# Designing a minibinder for a Bacillus immunity protein

The target is immunity protein 50 of a Bacillus polymorphic toxin system, or possibly one domain of it. The site comprises a strand and a neighboring stretch of loop and helix. The binder has 73 residues. All structures and binding outcomes here are computed, not measured.

Target sequence: MEWHKHEKAVMLRPDSPGCFELTEFTFFTGYNEYYDKIPVFELKLTDGQYDAVLRFEGVSAARLDDLESITDIRLDISPVDGGWESIRYYVDDVEGSMSFYCAKWVVLDMKKKQSSEWPGKTSG

Starting binder: QDDPAPFRLRIRRDADGELWVTVDGEPFDEVEIEPDDRGYLSFALRDRDRPRTVIFRFSVRARLRVRARLRRQ

Computed backbone of the complex, before any changes:
Amino acid sequence: MEWHKHEKAVMLRPDSPGCFELTEFTFFTGYNEYYDKIPVFELKLTDGQYDAVLRFEGVSAARLDDLESITDIRLDISPVDGGWESIRYYVDDVEGSMSFYCAKWVVLDMKKKQSSEWPGKTSG
Amino acid sequence: QDDPAPFRLRIRRDADGELWVTVDGEPFDEVEIEPDDRGYLSFALRDRDRPRTVIFRFSVRARLRVRARLRRQ
């Protein structure tokens, strides 16, 4: 299921978003409930109308290609049947720029961009 | 023991489409990602002595392994 159609994302916005692009990739070491260090990805996505921040905790088996050329990303997030607690979701970009597993994911923030247009050079 | 060493790799695309790489707020010229089969993402970071307008780039195929270079405490 595409991430933005998931209940976690839909509750934060009234409209259907468009095509997203990746504006920021962040990796850091976090902690799980057992105080083990876990790898965390945070992705900032925008579709021109909304800016979104996704967090993926307990990342493993990551493949990251061509991050410098990514201008369009379509994340599909699927549950992993029979997976371990640390491998609960498979995250895959349909365009093939990245894939990884994670234990948890959440939409940290989803905000509508400031949508006012610039006035013309002269207003009457 | 000091506080755990923070590690936050950030790769941001600016309005001109240029990539910026920082680790804990310190800029780096490029990042290479090395394979790791333990579930950690590894980054080989390079620092260049250039003006702030120097383009920071990286492109790698990677497996997960964590490695960081910190320039401050």
């Amino acid at each position: 299921m595409e991430w933005h159609k998931h209940e976690k994302a839909v509750m934060l916005r009234p409209d259907s978003p468009g095509c997203f692009e990746l504006t920021e990739f962040t990796f850091f070491t976090g902690y799980n409930e057992y105080y083990d260090k876990i790898p965390v990805f945070e992705l900032k996505l925008t579709d021109g109308q909304y800016d979104a921040v996704l967090r993926f905790e307990g990342v493993s088996a990551a493949r990251l290609d061509d991050l410098e050329s990514i201008t369009d990303i379509r994340l599909d997030i699927s549950p992993v049947d029979g997976g371990w607690e640390s491998i609960r979701y498979y995250v895959d970009d349909v365009e093939g720029s990245m894939s990884f597993y994670c234990a948890k994911w959440v939409v940290l923030d989803m905000k509508k961009k400031q949508s006012s247009e610039w006035p013309g050079k002269t207003s009457g | 023991q000091d506080d755990p060493a923070p590690f936050r790799l950030r790769i941001r695309r600016d309005a001109d489409g240029e990539l910026w790489v920082t680790v804990d707020g310190e800029p780096f010229d490029e990042v290479e990602i090395e394979p790791d089969d333990r579930g950690y993402l590894s980054f080989a970071l390079r620092d260049r002595d250039r003006p702030r307008t120097v383009i920071f780039r990286f492109s790698v195929r990677a497996r997960l392994r964590v490695r960081a270079r910190l320039r401050r405490q």

The binder's first strand pairs with the target strand running from L22 to T29. Each candidate is compared with the parent sequence, the best design so far. Residues belong to the binder unless labeled as the target's.

## F7N and L9S

Loop residue F7 rests against target F27, with which strand residue L9 shares a backbone hydrogen bond. For predicted binding, these replacements are strongly detrimental. No reliable binding arrangement emerges. Two small polar side chains probably suit this aromatic surface poorly.

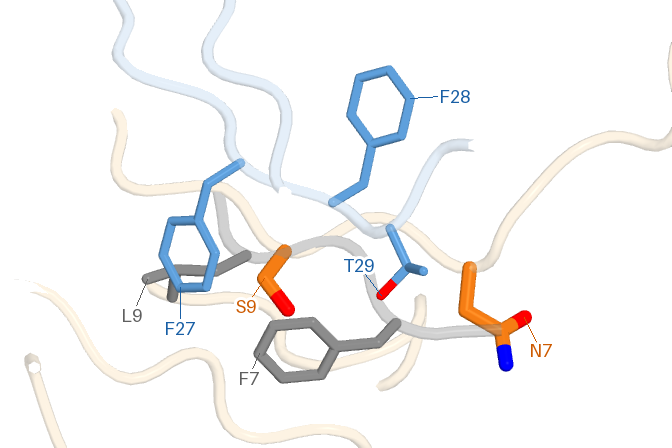
F7N and L9S near target F27, F28 and T29, with old side chains gray, new ones orange and target residues blue. In every panel, a dashed line is a polar contact in that particular model; the discussion ignores those that don't recur across predictions.

## R8F and R61K

R8, in the first strand, lies against target T26 and F28, while loop residue R61 grazes target R63 and L64. Modeling suggests that the binder loses affinity. Its position becomes uncertain. Lysine preserves the charge, so exchanging flexible R8 for a rigid ring is the likelier cause.

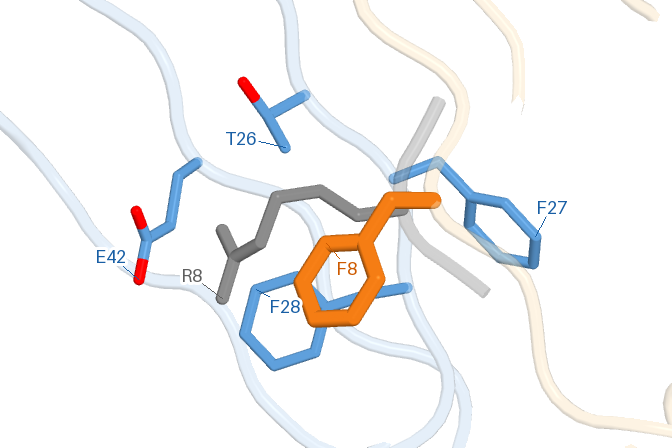
R8F near target T26, F27, F28 and E42.

## A62L and V66E

Loop residue A62 only brushes target A62 and L64; V66, in the sixth strand, makes no lasting contact. Against the parent sequence, this candidate likely wins on binding, and both replacements are kept.

The binder repositions. L62 reaches target W84 and I87, while E66 stays off the interface. Elsewhere, I33 meets target L67, F58 meets target F27, and L64 meets target W84. The longer leucine plausibly buries more nonpolar surface.

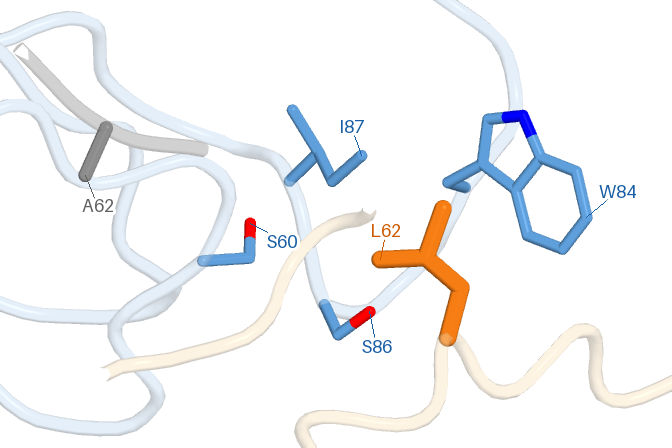
A62L near target S60, W84, S86 and I87, with the old binder overlaid on the new pose.

## R10Q and I11F

In the first strand, R10 forms a salt bridge with target E24. I11 hydrogen-bonds to target F25 through the backbone and touches target L67. The resulting candidate is predicted to bind much more loosely. It cannot be placed reliably. Glutamine gives up the charge pairing, and phenylalanine may crowd the paired strands.

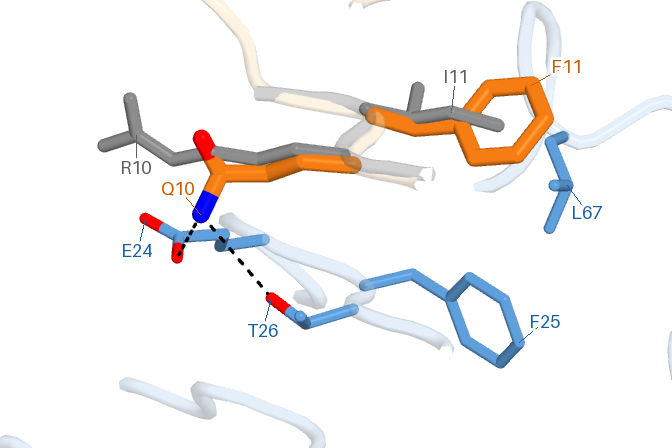
R10Q and I11F near target E24, F25, T26 and L67.

## I11V and P35R

I11 contacts target F25 and L67, whereas P35, in the third strand, has no persistent partner. For predicted binding, these replacements are beneficial, and both enter the parent sequence.

V11 preserves both contacts, and R35 reaches target A61 and A62, although L41 leaves target F27. Arginine's reach may extend the interface, while a compact branched residue appears sufficient at position 11.

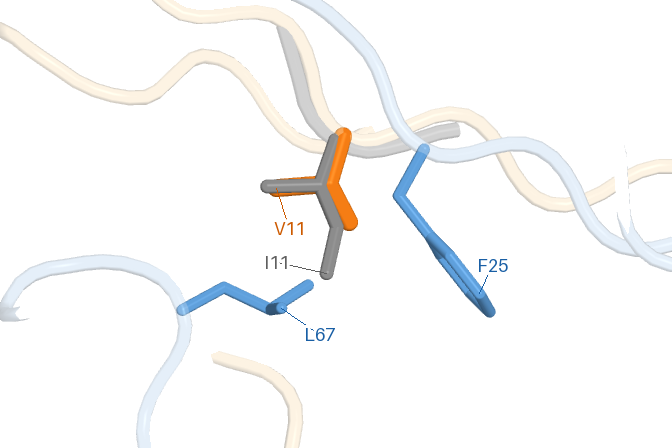
I11V near target F25 and L67.

## F7I and V31I

F7 leans on target F27; V31, in the third strand, has no regular contact. Modeling suggests a large loss of affinity.

I7 only skims target F27, F28 and T29, and I31 grazes target L67. R35 loses target A61. R69 gains contact with target Y34 and a salt bridge to target D36, but these apparently cannot make up for the lost aromatic packing.

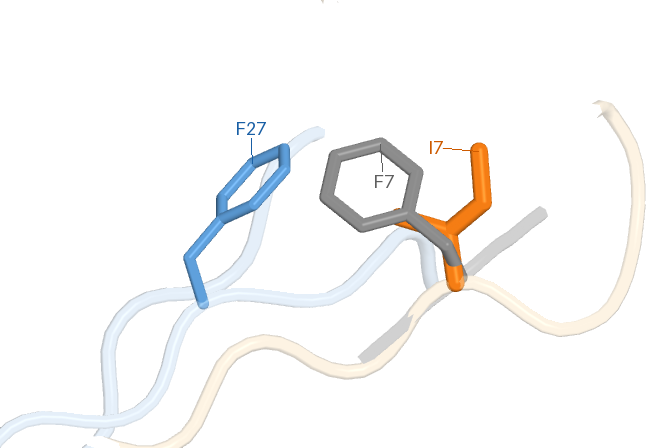
F7I near target F27.

## F7I and A44I

Here F7, the partner of target F27, changes alongside A44, a fourth-strand residue off the interface. Against the parent sequence, the candidate likely loses on binding.

I7 again makes only glancing contact, and I44 finds no partner. F43 gains target L64, while R35 loses target A61. Hydrophobicity alone seems insufficient at position 7.

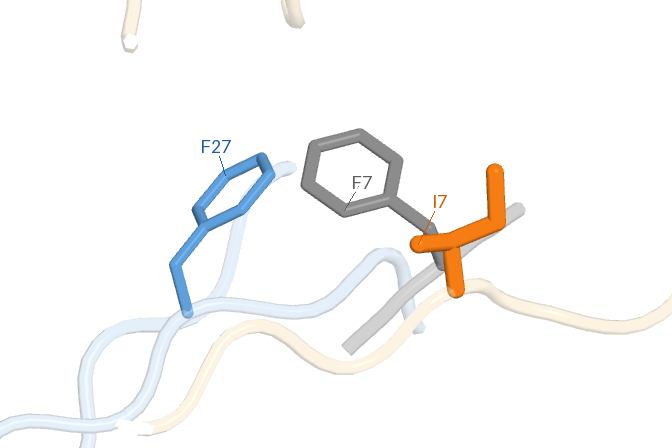
F7I beside target F27.

## P4D and R8N

Loop residue P4 brushes target K37, and R8 covers target T26 and F28. This candidate is expected to be a much looser binder.

D4 makes a backbone hydrogen bond to target K37, and R65 meets target G83, but N8 scarcely reaches target T26, F27 and F28. Asparagine is probably too short to reproduce arginine's packing.

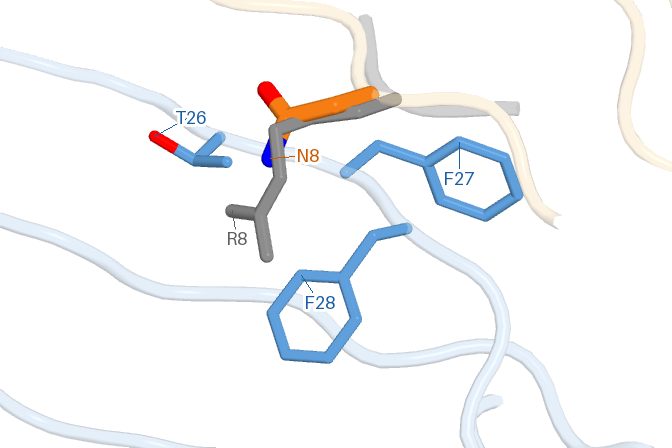
R8N near target T26, F27 and F28.

## R8N and A44I

R8 lies across target T26 and F28, while A44 has no stable contact. For predicted binding, the pair is strongly detrimental.

N8 retains only target F28, and I44 adds no contact. R35 loses target A61. F43 gains target L64, and R10 no longer sits near the like-charged target K44, yet reduced packing at position 8 may outweigh both.

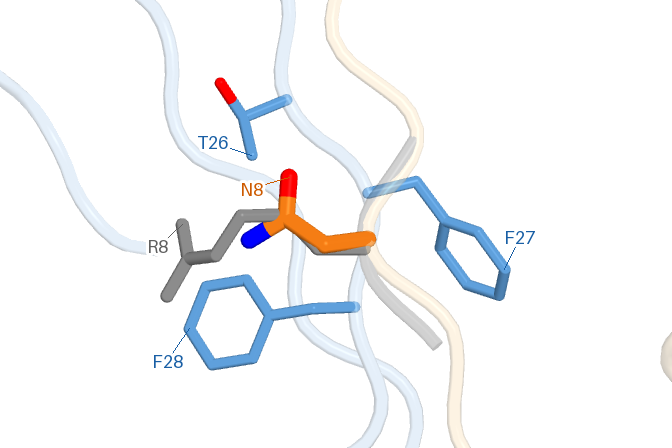
R8N beside target T26, F27 and F28.

## P4D and V31I

P4 lightly touches target K37, and V31 lies outside the interface. Modeling suggests that the binder loses affinity.

D4 has no lasting partner, I31 grazes target L67, and R35 gains a hydrogen bond to the backbone of target A62. These contacts do not explain the loss.

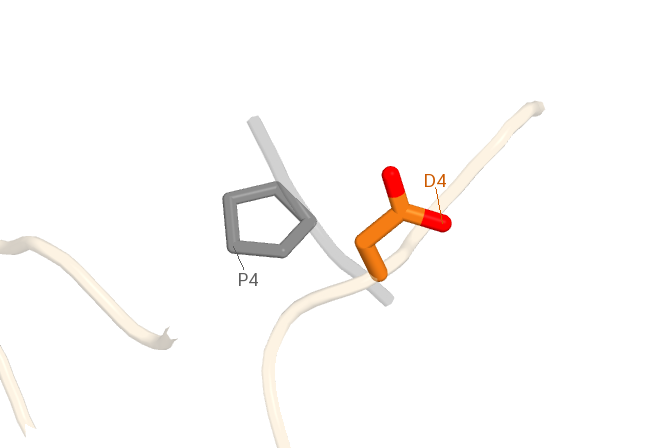
P4D, with the old binder overlaid on the new pose and no target residue near enough to draw.

## F7I and R8F

Together, F7 and R8 cover target T26, F27 and F28. Against the parent sequence, this candidate likely loses heavily on binding. No dependable complex emerges. Moving the ring one position along probably fails because neighboring side chains point in different directions.

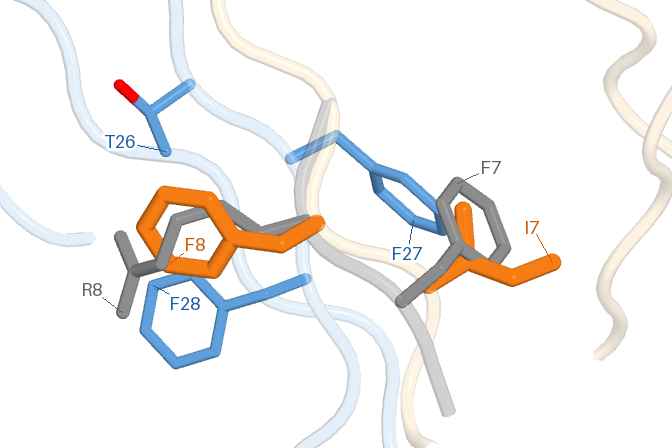
F7I and R8F near target T26, F27 and F28.

## L41M and F56L

L41, in the fourth strand, touches target F41; F56, in the fifth, has no consistent contact. The candidate is predicted to bind about as tightly as the parent sequence, which stays in place.

M41 contacts target A62 instead, L56 remains off the interface, and R35 loses target A61. One modest nonpolar contact seemingly substitutes for another.

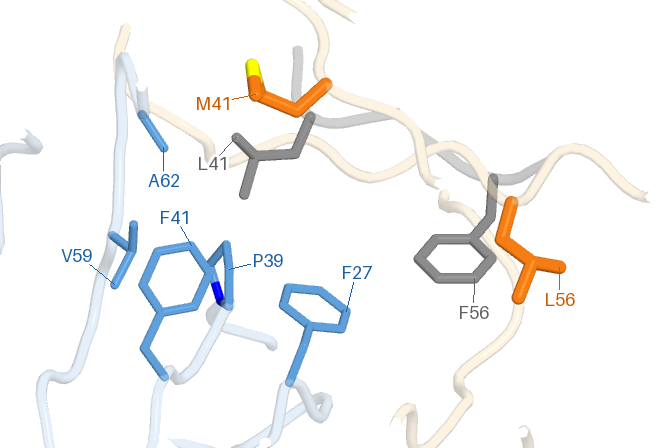
L41M and F56L, with target F27, P39, F41, V59 and A62.

## P6S and F7A

Loop residue P6 skims target T29, Y31 and K37, next to F7 on target F27. For predicted binding, these replacements are detrimental.

S6 has no sustained contact, and A7 only brushes the target strand. F43 gains target L64 and R10 moves away from target K44, but losing the ring probably matters more.

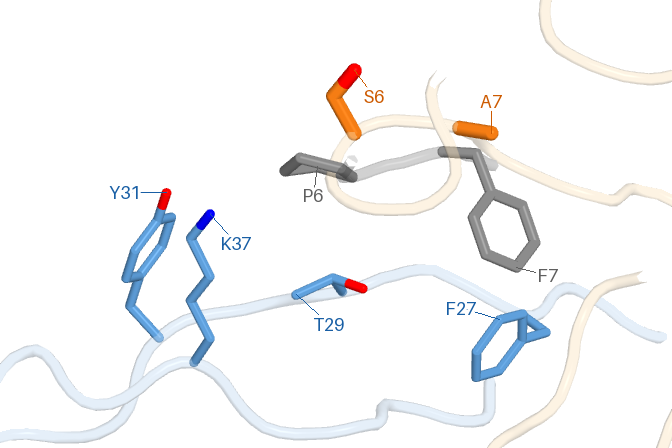
P6S and F7A near target F27, T29, Y31 and K37.

## W20E and V60P

W20, in the second strand, has no regular partner, and loop residue V60 rests on target P39. Modeling suggests a large gain in affinity, and both replacements are carried forward.

The binder settles differently, adding backbone hydrogen bonds from P60 to target A61, F7 to target T29, and I33 to target D66. R35 trades target A61 for target R63. R13 loses its packing against target T23, and R10 leaves the vicinity of target K44. Proline may stiffen the loop in a favorable shape, though E20 could contribute indirectly despite making no contact.

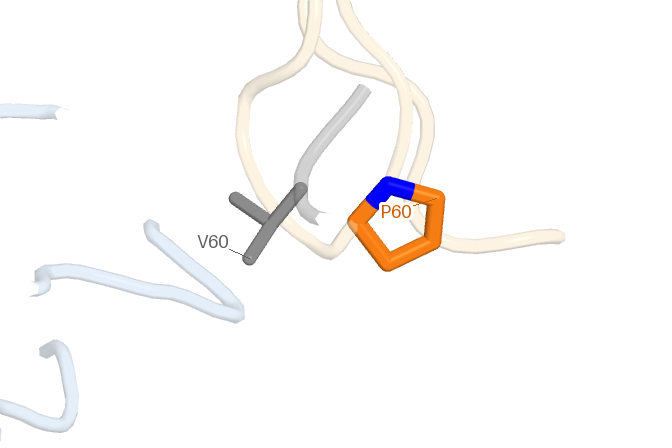
V60P, with the old binder overlaid on the new pose and no target residue near enough to draw.

## P4D and F7I

P4 is now off the interface, while F7 touches target F27 and hydrogen-bonds to target T29. Against the parent sequence, the candidate likely loses by a wide margin on binding.

D4 finds no partner, and I7 makes only faint contact. The binder moves, giving L9, F43 and F58 new packing but breaking the hydrogen bonds of F7, I33 and P60. The ring may help hold the whole arrangement.

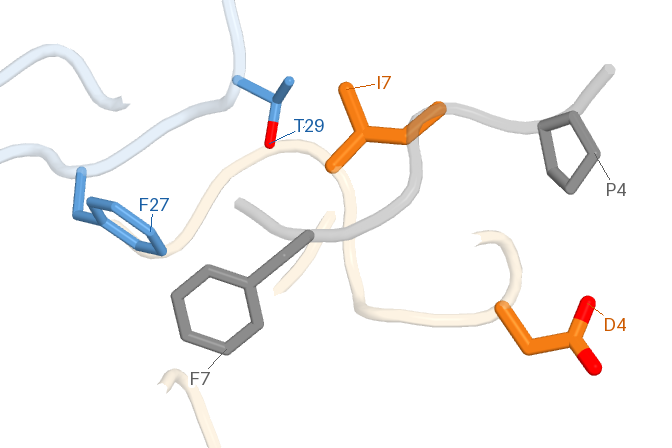
P4D and F7I, with target F27 and T29.

## D3L and R8N

Loop residue D3 forms a salt bridge with target K37, and R8 rests on target T26 and F28. This candidate is predicted to be a far looser binder. Its placement is unreliable, plausibly because it sacrifices both a charge pair and strand packing.

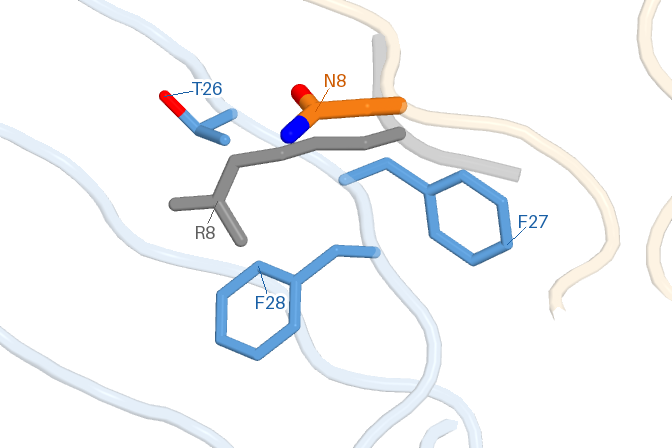
R8N near target T26, F27 and F28.

## The final design

The best design comes from the W20E and V60P candidate and also carries I11V, P35R, A62L and V66E. Its interface is confidently modeled, and its predicted binding is far better than the start's.

Final binder: QDDPAPFRLRVRRDADGELEVTVDGEPFDEVEIERDDRGYLSFALRDRDRPRTVIFRFSPRLRLRERARLRRQ

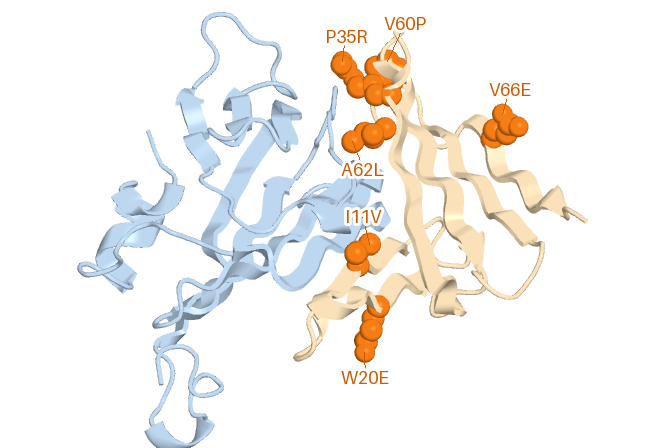
The final complex, with the target pale blue, the binder pale orange and side chains differing from the start as orange spheres.

## What the predictions favor

Because replacements come in pairs, individual preferences remain inferences. The predictions favor backbone pairing of binder positions 7, 9, 11 and 13 with target T29, F27, F25 and T23. That segment suits phenylalanine at 7, a long arginine at 8, a positive charge at 10 facing target E24, and a compact branched residue at 11 against target L67.

Around it, they favor an acidic residue at 3 near target K37, arginine at 35 and proline at 60 along the target loop, and nonpolar side chains at 33, 43, 58 and 62. In the final pose, L62 lies against target F27, P39, F41, V59 and S60.

The main things to avoid are removing the ring at 7 and putting asparagine or phenylalanine at 8: every such candidate is predicted to bind worse, even when it gains contacts elsewhere.